User: The target is a bacterial ATP-cone domain-containing protein, possibly just one domain of it, and the binder is an antibody Fv.

Target sequence: MSIRVQKRDGRLEEFDANKIRQGLIAAGATDQEAENITQEVENWAVANAAKGFVRTAAIREKVLSSLRLVNPQAAAAFESYQKPTKA

Starting design: VH: QVQLQQSGPDVVRPGVSVKISCKGSGYDFTKYTMHWVKQSHAKSLEWIGVIYLANGNIKYNQKFKGKAAITVDKSSSTAYLELARLTSEDSAIYYCASLLVFEYEIYWGQGTSVTVSS VL: DIVLTQSPATLSVTPGDSVSLSCRASQTISTSLHWYQQKSHESPRLLIKYASESASGIPSRFSGSGSGTDFTLSINSVETEDFGMYFCQQSSSTSYTFGAGTKLELK

Predicted complex (target, then binder):
């Protein structure tokens, strides 16, 4: 089942689990933590999609809440790593 | 202004090592991952590896294990690539690139030419 | 390793033409495919990220599409400054790979 993600500017894109996994690894999660959380977030996104999509901000908050439970240090790093500055 | 400044070109003999530096400025160096890329000619790009600055973990392309060593000095915001036991096949331009993975924001160094001459 | 096959190897065009460059992955990479431009003696420049998202400051004549294994970079109305090399790169695995490139040149 294809889930779409609504960006802050309203555009829709396909859900990309690899994007989440690699972001978690970059924040310092272990490979196993990144895989587990990515699967959890994907399952959550399927269950919580409204009209076939989930907002990017909701995905980010779900990632953070899950990461805090298993790796608080990586969660702090993930939260402190800023969203890219928009031009 | 984001800048990745790499060390100057090296001309070296076969069998020795070189160490290339990449100094980042104008951004929060430790919030990005640092990648190294080899370009042996204008068309061929090969990813060498990455250091994840959040925890210091390093991942290499299998092809470059035993050839490349990635290190970082966080206090000087400088990443290093060391290339060992050089042969003519190591002659290339080497780039560093700083990447914010989720949004895929990437900044490249200017490249460092390594020439291995006999 | 995920192999990225770019075609054509060379594309000869006249300014004003619209063109499409292909990148095919040896296995599904979802939308984890990025496009770069590289002109002579320059570092790569990111054009399109995650298959279809324009990078900051990129002219609107560049667009990307595709998912899974088949990806396309489209350039509407090629300009003289667009000549150079174009590479695709995947980030689906932690072992990143690049295509061999397409050379866009003046006919």
């Amino acid at each position: 089942m294809s889930i779409r993600v609504q960006k802050r500017d309203g555009r829709l894109e396909e859900f990309d689990a690899n994007k989440i996994r690699q972001g978690l690894i970059a924040a310092g999660a272990t490979d196993q933590e990144a895989e587990n959380i990515t699967q959890e977030v994907e399952n959550w996104a399927v269950a919580n999609a409204a009209k076939g999509f989930v907002r990017t901000a909701a995905i980010r908050e779900k990632v953070l809440s899950s990461l805090r439970l298993v790796n608080p240090q990586a969660a702090a790093a993930f939260e402190s790593y800023q969203k890219p500055t928009k031009a | 202004q984001v800048q990745l400044q790499q060390s100057g070109p090296d001309v070296v003999r076969p069998g020795v090592s070189v160490k290339i530096s990449c100094k980042g400025s104008g951004y929060d160096f430790t919030k990005y991952t640092m990648h190294w890329v080899k370009q042996s000619h204008a068309k061929s790009l090969e990813w060498i590896g990455v250091i994840y600055l959040a925890n210091g973990n390093i991942k290499y392309n299998q092809k470059f294990k035993g050839k490349a060593a990635i290190t970082v000095d966080k206090s000087s915001s400088t990443a290093y690539l060391e290339l060992a036991r050089l042969t003519s096949e190591d002659s290339a331009i080497y780039y560093c690139a700083s990447l914010l993975v989720f949004e895929y924001e990437i900044y490249w160094g200017q490249g460092t030419s390594v020439t291995v001459s006999s | 390793d995920i192999v990225l096959t770019q075609s054509p190897a060379t594309l000869s065009v006249t300014p004003g033409d619209s063109v499409s460059l292909s990148c095919r992955a040896s296995q599904t990479i979802s939308t984890s495919l990025h496009w770069y431009q590289q002109k002579s003696h320059e570092s790569p420049r990111l054009l399109i990220k995650y298959a279809s998202e324009s990078a900051s400051g990129i002219p609107s004549r560049f667009s990307g599409s595709g998912s899974g294994t088949d990806f396309t970079l489209s350039i509407n109305s090629v300009e003289t400054e667009d000549f150079g090399m174009y590479f695709c790169q995947q980030s689906s695995s932690t072992s990143y790979t690049f295509g061999a490139g397409t050379k866009l040149e003046l006919k």

Where do they meet?

Reply: The structures and outcomes here are computed, not measured, so real binding may differ. Numbering runs sequentially along each chain, without an antibody scheme.

The site centres on a target helix bearing N18, K19, Q22, I25 and A26. The target's acidic E13, E14 and D16 precede it, G28 follows it, and Y81 lies on another helix. The light chain meets target D16 through Q22, largely by hydrogen bonds, while the heavy chain rests along the central helix and reaches target Y81. Each variant is built on the best design so far, called the template, and compared with it.

User: What does heavy T33I/L100I do?

Reply: It is predicted to bind worse. In the template, heavy T33 rests against target A26, while heavy L100 has no consistent partner. The variant cannot be placed reliably on the target, so contacts cannot show which mutation is responsible.

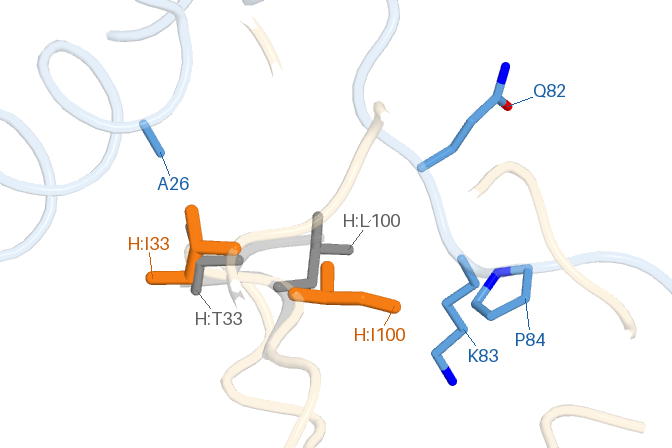
Heavy T33I/L100I near target A26 and Q82 to P84, with old side chains gray, new ones orange and target residues blue. These views use one predicted model apiece and draw its polar contacts as dashes; a bond that most other predictions lack is treated as absent in the text.

User: And heavy T30I/Y52F?

Reply: This pair is also predicted to bind worse. Heavy Y52 lies against target I25 and A26 in the template, and heavy T30 makes no lasting contact. No dependable arrangement emerges for the variant, and this pair alone cannot separate the two effects.

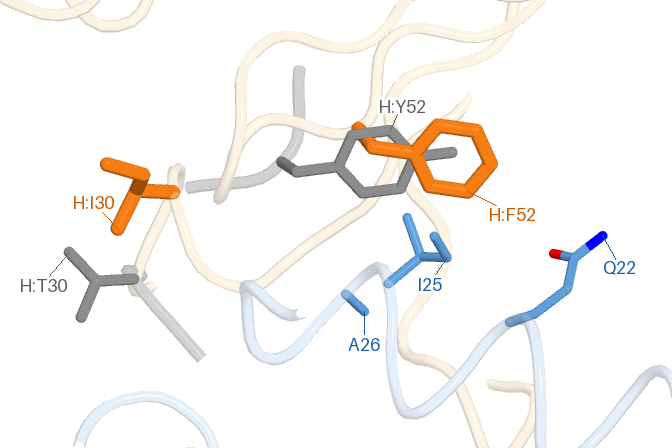
Heavy T30I/Y52F with target Q22, I25 and A26.

User: How does heavy K31E/V101Q fare?

Reply: Predicted binding is worse. Heavy K31 originally hydrogen-bonds to the backbone of target S80 and leans on target Y81, while heavy V101 touches target Q22. Reversing a charge or making a nonpolar contact polar could disturb these, but the variant's position is uncertain.

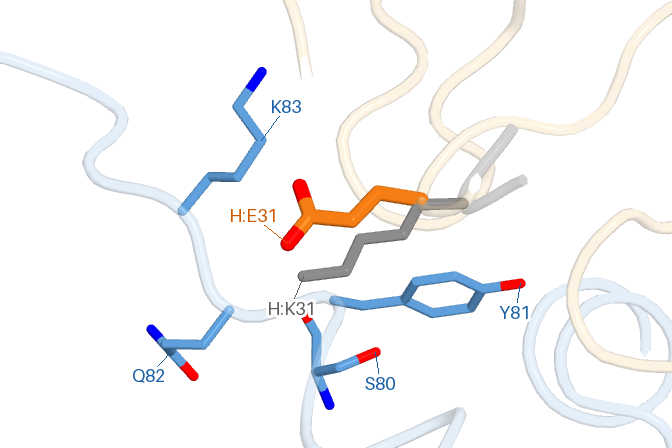
Heavy K31E beside target S80 to K83.

User: What about heavy Y52F alone?

Reply: It is predicted to bind worse. The ring facing target I25 and A26 loses only its hydroxyl, yet the complex is no longer modelled with confidence. This suggests the hydroxyl matters, although it shows no hydrogen bond to the target.

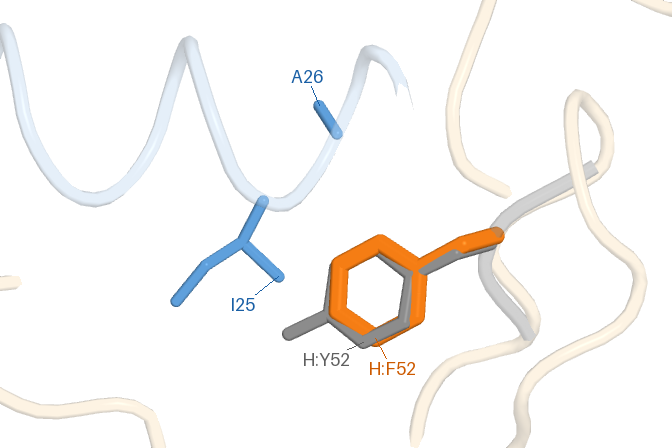
Heavy Y52F laid onto the template's pose, beside target I25 and A26.

User: What happens with light S30K?

Reply: This variant is predicted to bind better and becomes the template. The serine only grazes target F15 and D16. The longer, positive lysine lies along target E14 and D16, forms a salt bridge with E14 and hydrogen-bonds to the backbone of F15. Reach and complementary charge probably explain the gain. Meanwhile, heavy F102 trades contact with target K19 for target Y81.

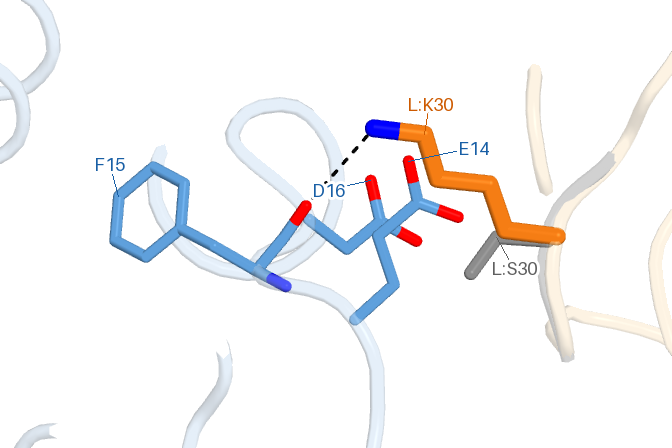
Light S30K with target E14, F15 and D16, the old binder laid onto the new pose.

User: How about heavy Y32H/Y52F?

Reply: It is predicted to bind far worse. Heavy Y32 has no regular target partner in the template, whereas heavy Y52 covers target I25 and A26. Without a trustworthy structure for the variant, the size of the drop goes unexplained.

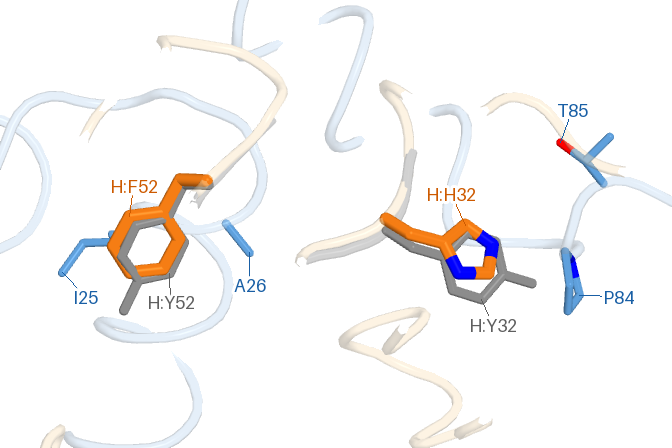
Heavy Y32H/Y52F laid onto the template's pose, with target I25, A26, P84 and T85.

User: And heavy Y27Q/Y32V?

Reply: Predicted binding is about the same, so the template stays. Neither position engages the target consistently before or after, which may be why both rings can go. Heavy L100 loses a contact with target Y81 at no evident net cost.

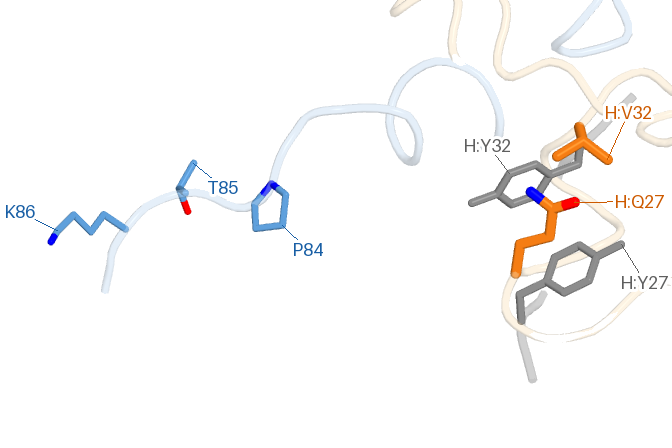
Heavy Y27Q/Y32V with target P84, T85 and K86.

User: What does heavy Y52F alone do on the current template?

Reply: Again it is predicted to bind worse. Here the phenylalanine sits against target I25 and A26 just as the tyrosine does, so the contacts do not explain the loss. The hydroxyl might help by supporting the loop or interacting with water.

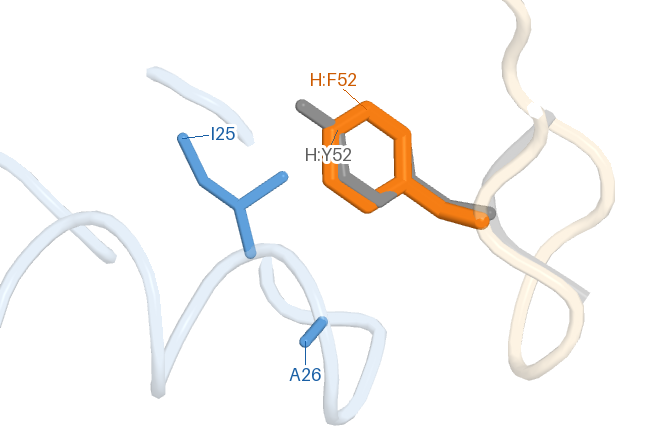
Heavy Y52F next to target I25 and A26.

User: What about heavy N55H/light K30S?

Reply: The combination is predicted to bind worse. Histidine still touches target G28, but the backbone hydrogen bond moves from target G28 to I25. Heavy T33 and A54 lose their respective contacts with target A26 and A27. Serine at light 30 also gives up the salt bridge to target E14 and the bond to target F15. That reversal could account for the decline, leaving the histidine's effect unclear.

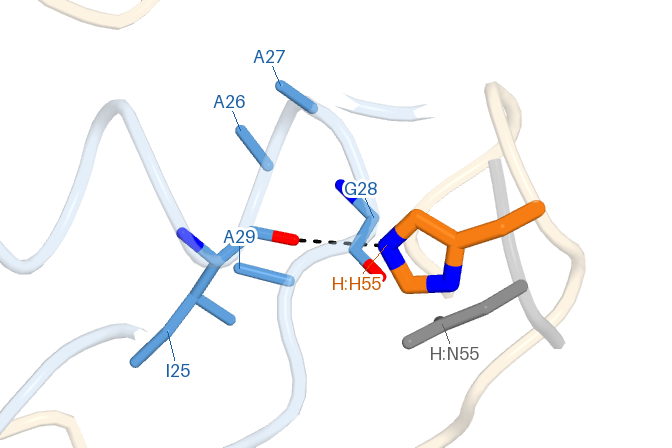
Heavy N55H beside target I25 to A29.

User: How does light S32T/Y50F do?

Reply: Binding is predicted to be far worse. In the template, light S32 hydrogen-bonds to target D16 and light Y50 lies against target K19. An added methyl or a missing hydroxyl may upset this polar region, but the variant has no reliable placement to show which.

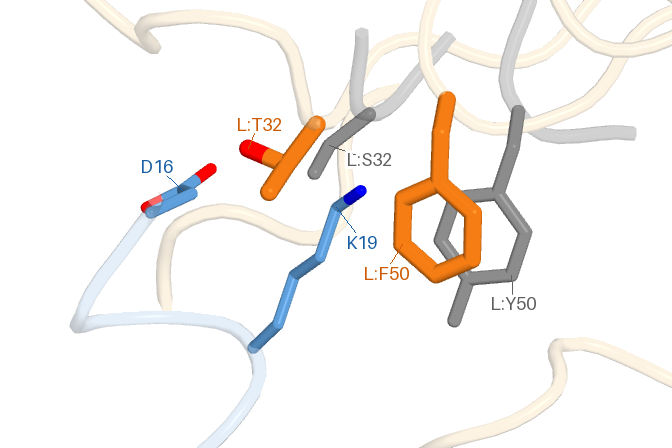
Light S32T/Y50F with target D16 and K19.

User: And heavy T33I/light S92E?

Reply: That variant is predicted to bind far worse. Beforehand, heavy T33 touches target A26, and the backbone of light S92 hydrogen-bonds to target N18 and Q22. Glutamate might be repelled by target D16, and heavy T33I also appears in an earlier unfavorable pair. Neither is isolated, however, and the new geometry is unresolved.

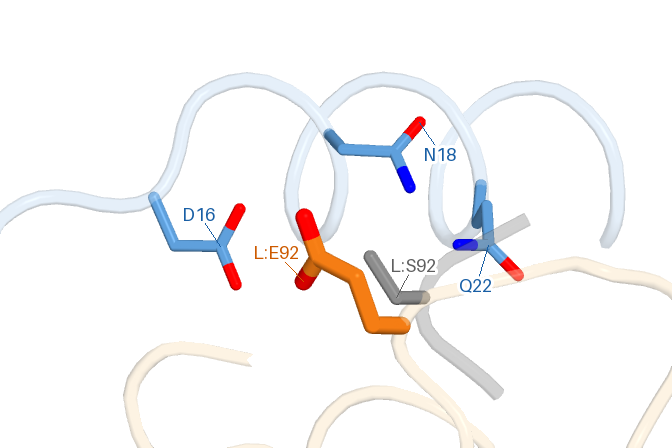
Light S92E near target D16, N18 and Q22.

User: What comes of heavy N55F?

Reply: It is predicted to bind far worse. The asparagine nestles against target G28 and hydrogen-bonds to its backbone. Phenylalanine's side chain is bulkier and cannot make that bond. The variant finds no convincing fit, whereas the earlier histidine keeps a backbone bond, suggesting that this spot suits a polar side chain.

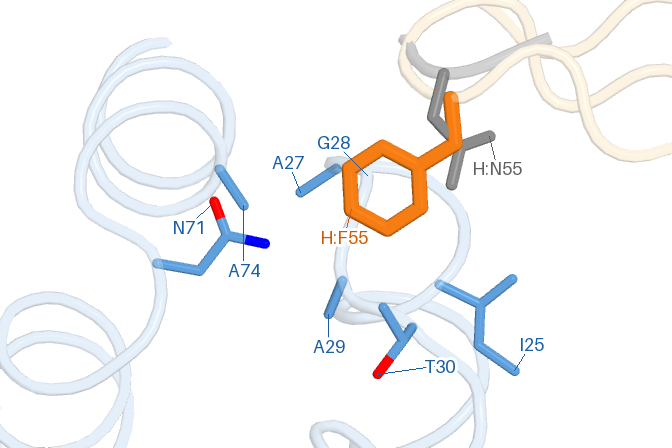
Heavy N55F laid onto the template's pose, near target I25, A27, G28 and A29.

User: What about heavy E103Y/light K30S?

Reply: The prediction is for worse binding. Heavy E103 only brushes target Q82, while tyrosine settles against target Y81 and K83. Heavy F102 returns to target K19, and light T31 and S32 gain contacts with target E14 and N18, respectively. However, the light K30 salt bridge disappears, along with the heavy N55 bond to target G28 and the heavy F102 contacts with target G23 and Y81. The losses seem to outweigh the gains, though the tyrosine's own effect is unknown.

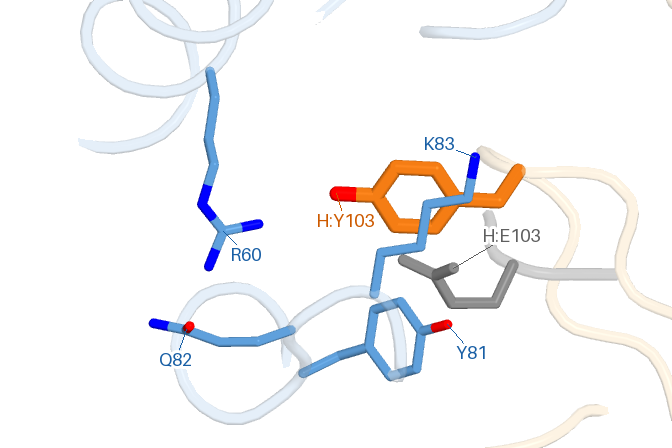
Heavy E103Y with target R60, Y81, Q82 and K83.

User: How does light T31D/Y96L fare?

Reply: It is predicted to bind better, and both mutations join light S30K in the template. Light T31 skims target E13 and K19, whereas aspartate forms a salt bridge with K19. There are apparent costs: the aspartate sits near the like charges of target E13 and D16, and light S32 loses its bond to D16. At light 96, leucine drops the tyrosine's faint contact with target Q22. The salt bridge is a plausible source of the gain, but neither mutation is tested alone.

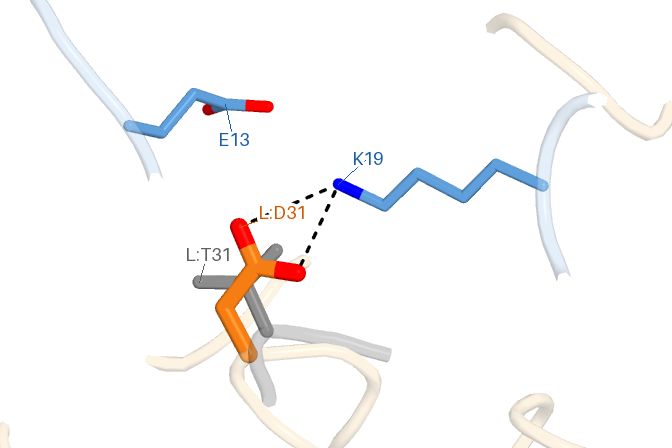
Light T31D with target E13 and K19.

User: And heavy L100F/light T94F?

Reply: This pair is predicted to bind better and is carried forward. Heavy L100 hardly reaches target Y81, while phenylalanine rests against it. Light T94 has only a glancing contact with target Q22, while its replacement covers target Q22 and I25. Heavy T33 loses contact with target A26. The larger rings probably fill the interface more fully, though their shares cannot be separated.

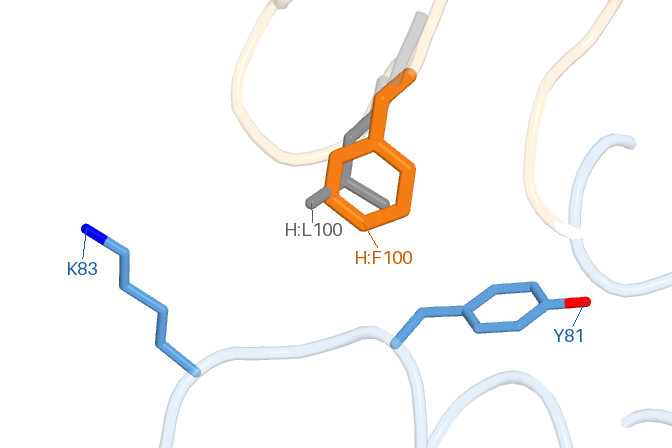
Heavy L100F near target Y81 and K83.

User: Which design is best overall?

Reply: The one with heavy L100F and light S30K/T31D/T94F/Y96L. It is predicted to bind far better than the starting design, with moderate confidence in the modelled interface.

Final design: VH: QVQLQQSGPDVVRPGVSVKISCKGSGYDFTKYTMHWVKQSHAKSLEWIGVIYLANGNIKYNQKFKGKAAITVDKSSSTAYLELARLTSEDSAIYYCASLFVFEYEIYWGQGTSVTVSS VL: DIVLTQSPATLSVTPGDSVSLSCRASQTIKDSLHWYQQKSHESPRLLIKYASESASGIPSRFSGSGSGTDFTLSINSVETEDFGMYFCQQSSSFSLTFGAGTKLELK

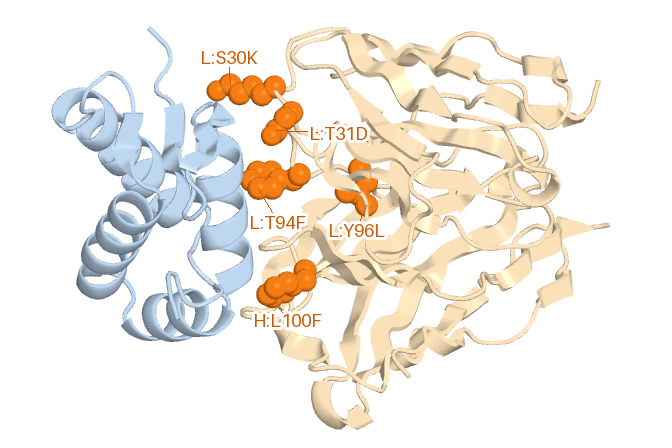
The whole final complex, with the target pale blue, the binder pale orange and side chains that differ from the start as orange spheres.

User: What does this target want from a binder?

Reply: At the charged end of the site, the predictions favor a long positive side chain at light 30 for target E14, and probably an acidic one at light 31 for target K19. Heavy K59 makes another salt bridge, with target D31.

They also favor aromatic packing: heavy F100 on target Y81, heavy F102 across target G23, F78, Y81 and Q82, light F94 on target Q22 and I25, and light Y50 on target K19. Heavy 52 does better as tyrosine than phenylalanine against target I25 and A26, and heavy 55 suits a compact hydrogen-bond partner for the target G28 backbone. Light S91 and S92 use their own backbones to hold target Q22 and N18, respectively.

The predictions argue against removing the heavy Y52 hydroxyl, putting phenylalanine at heavy 55 or giving up light K30. Heavy T33I, heavy K31E/V101Q, light S32T/Y50F and light S92E also call for caution, although that evidence comes only from paired mutations.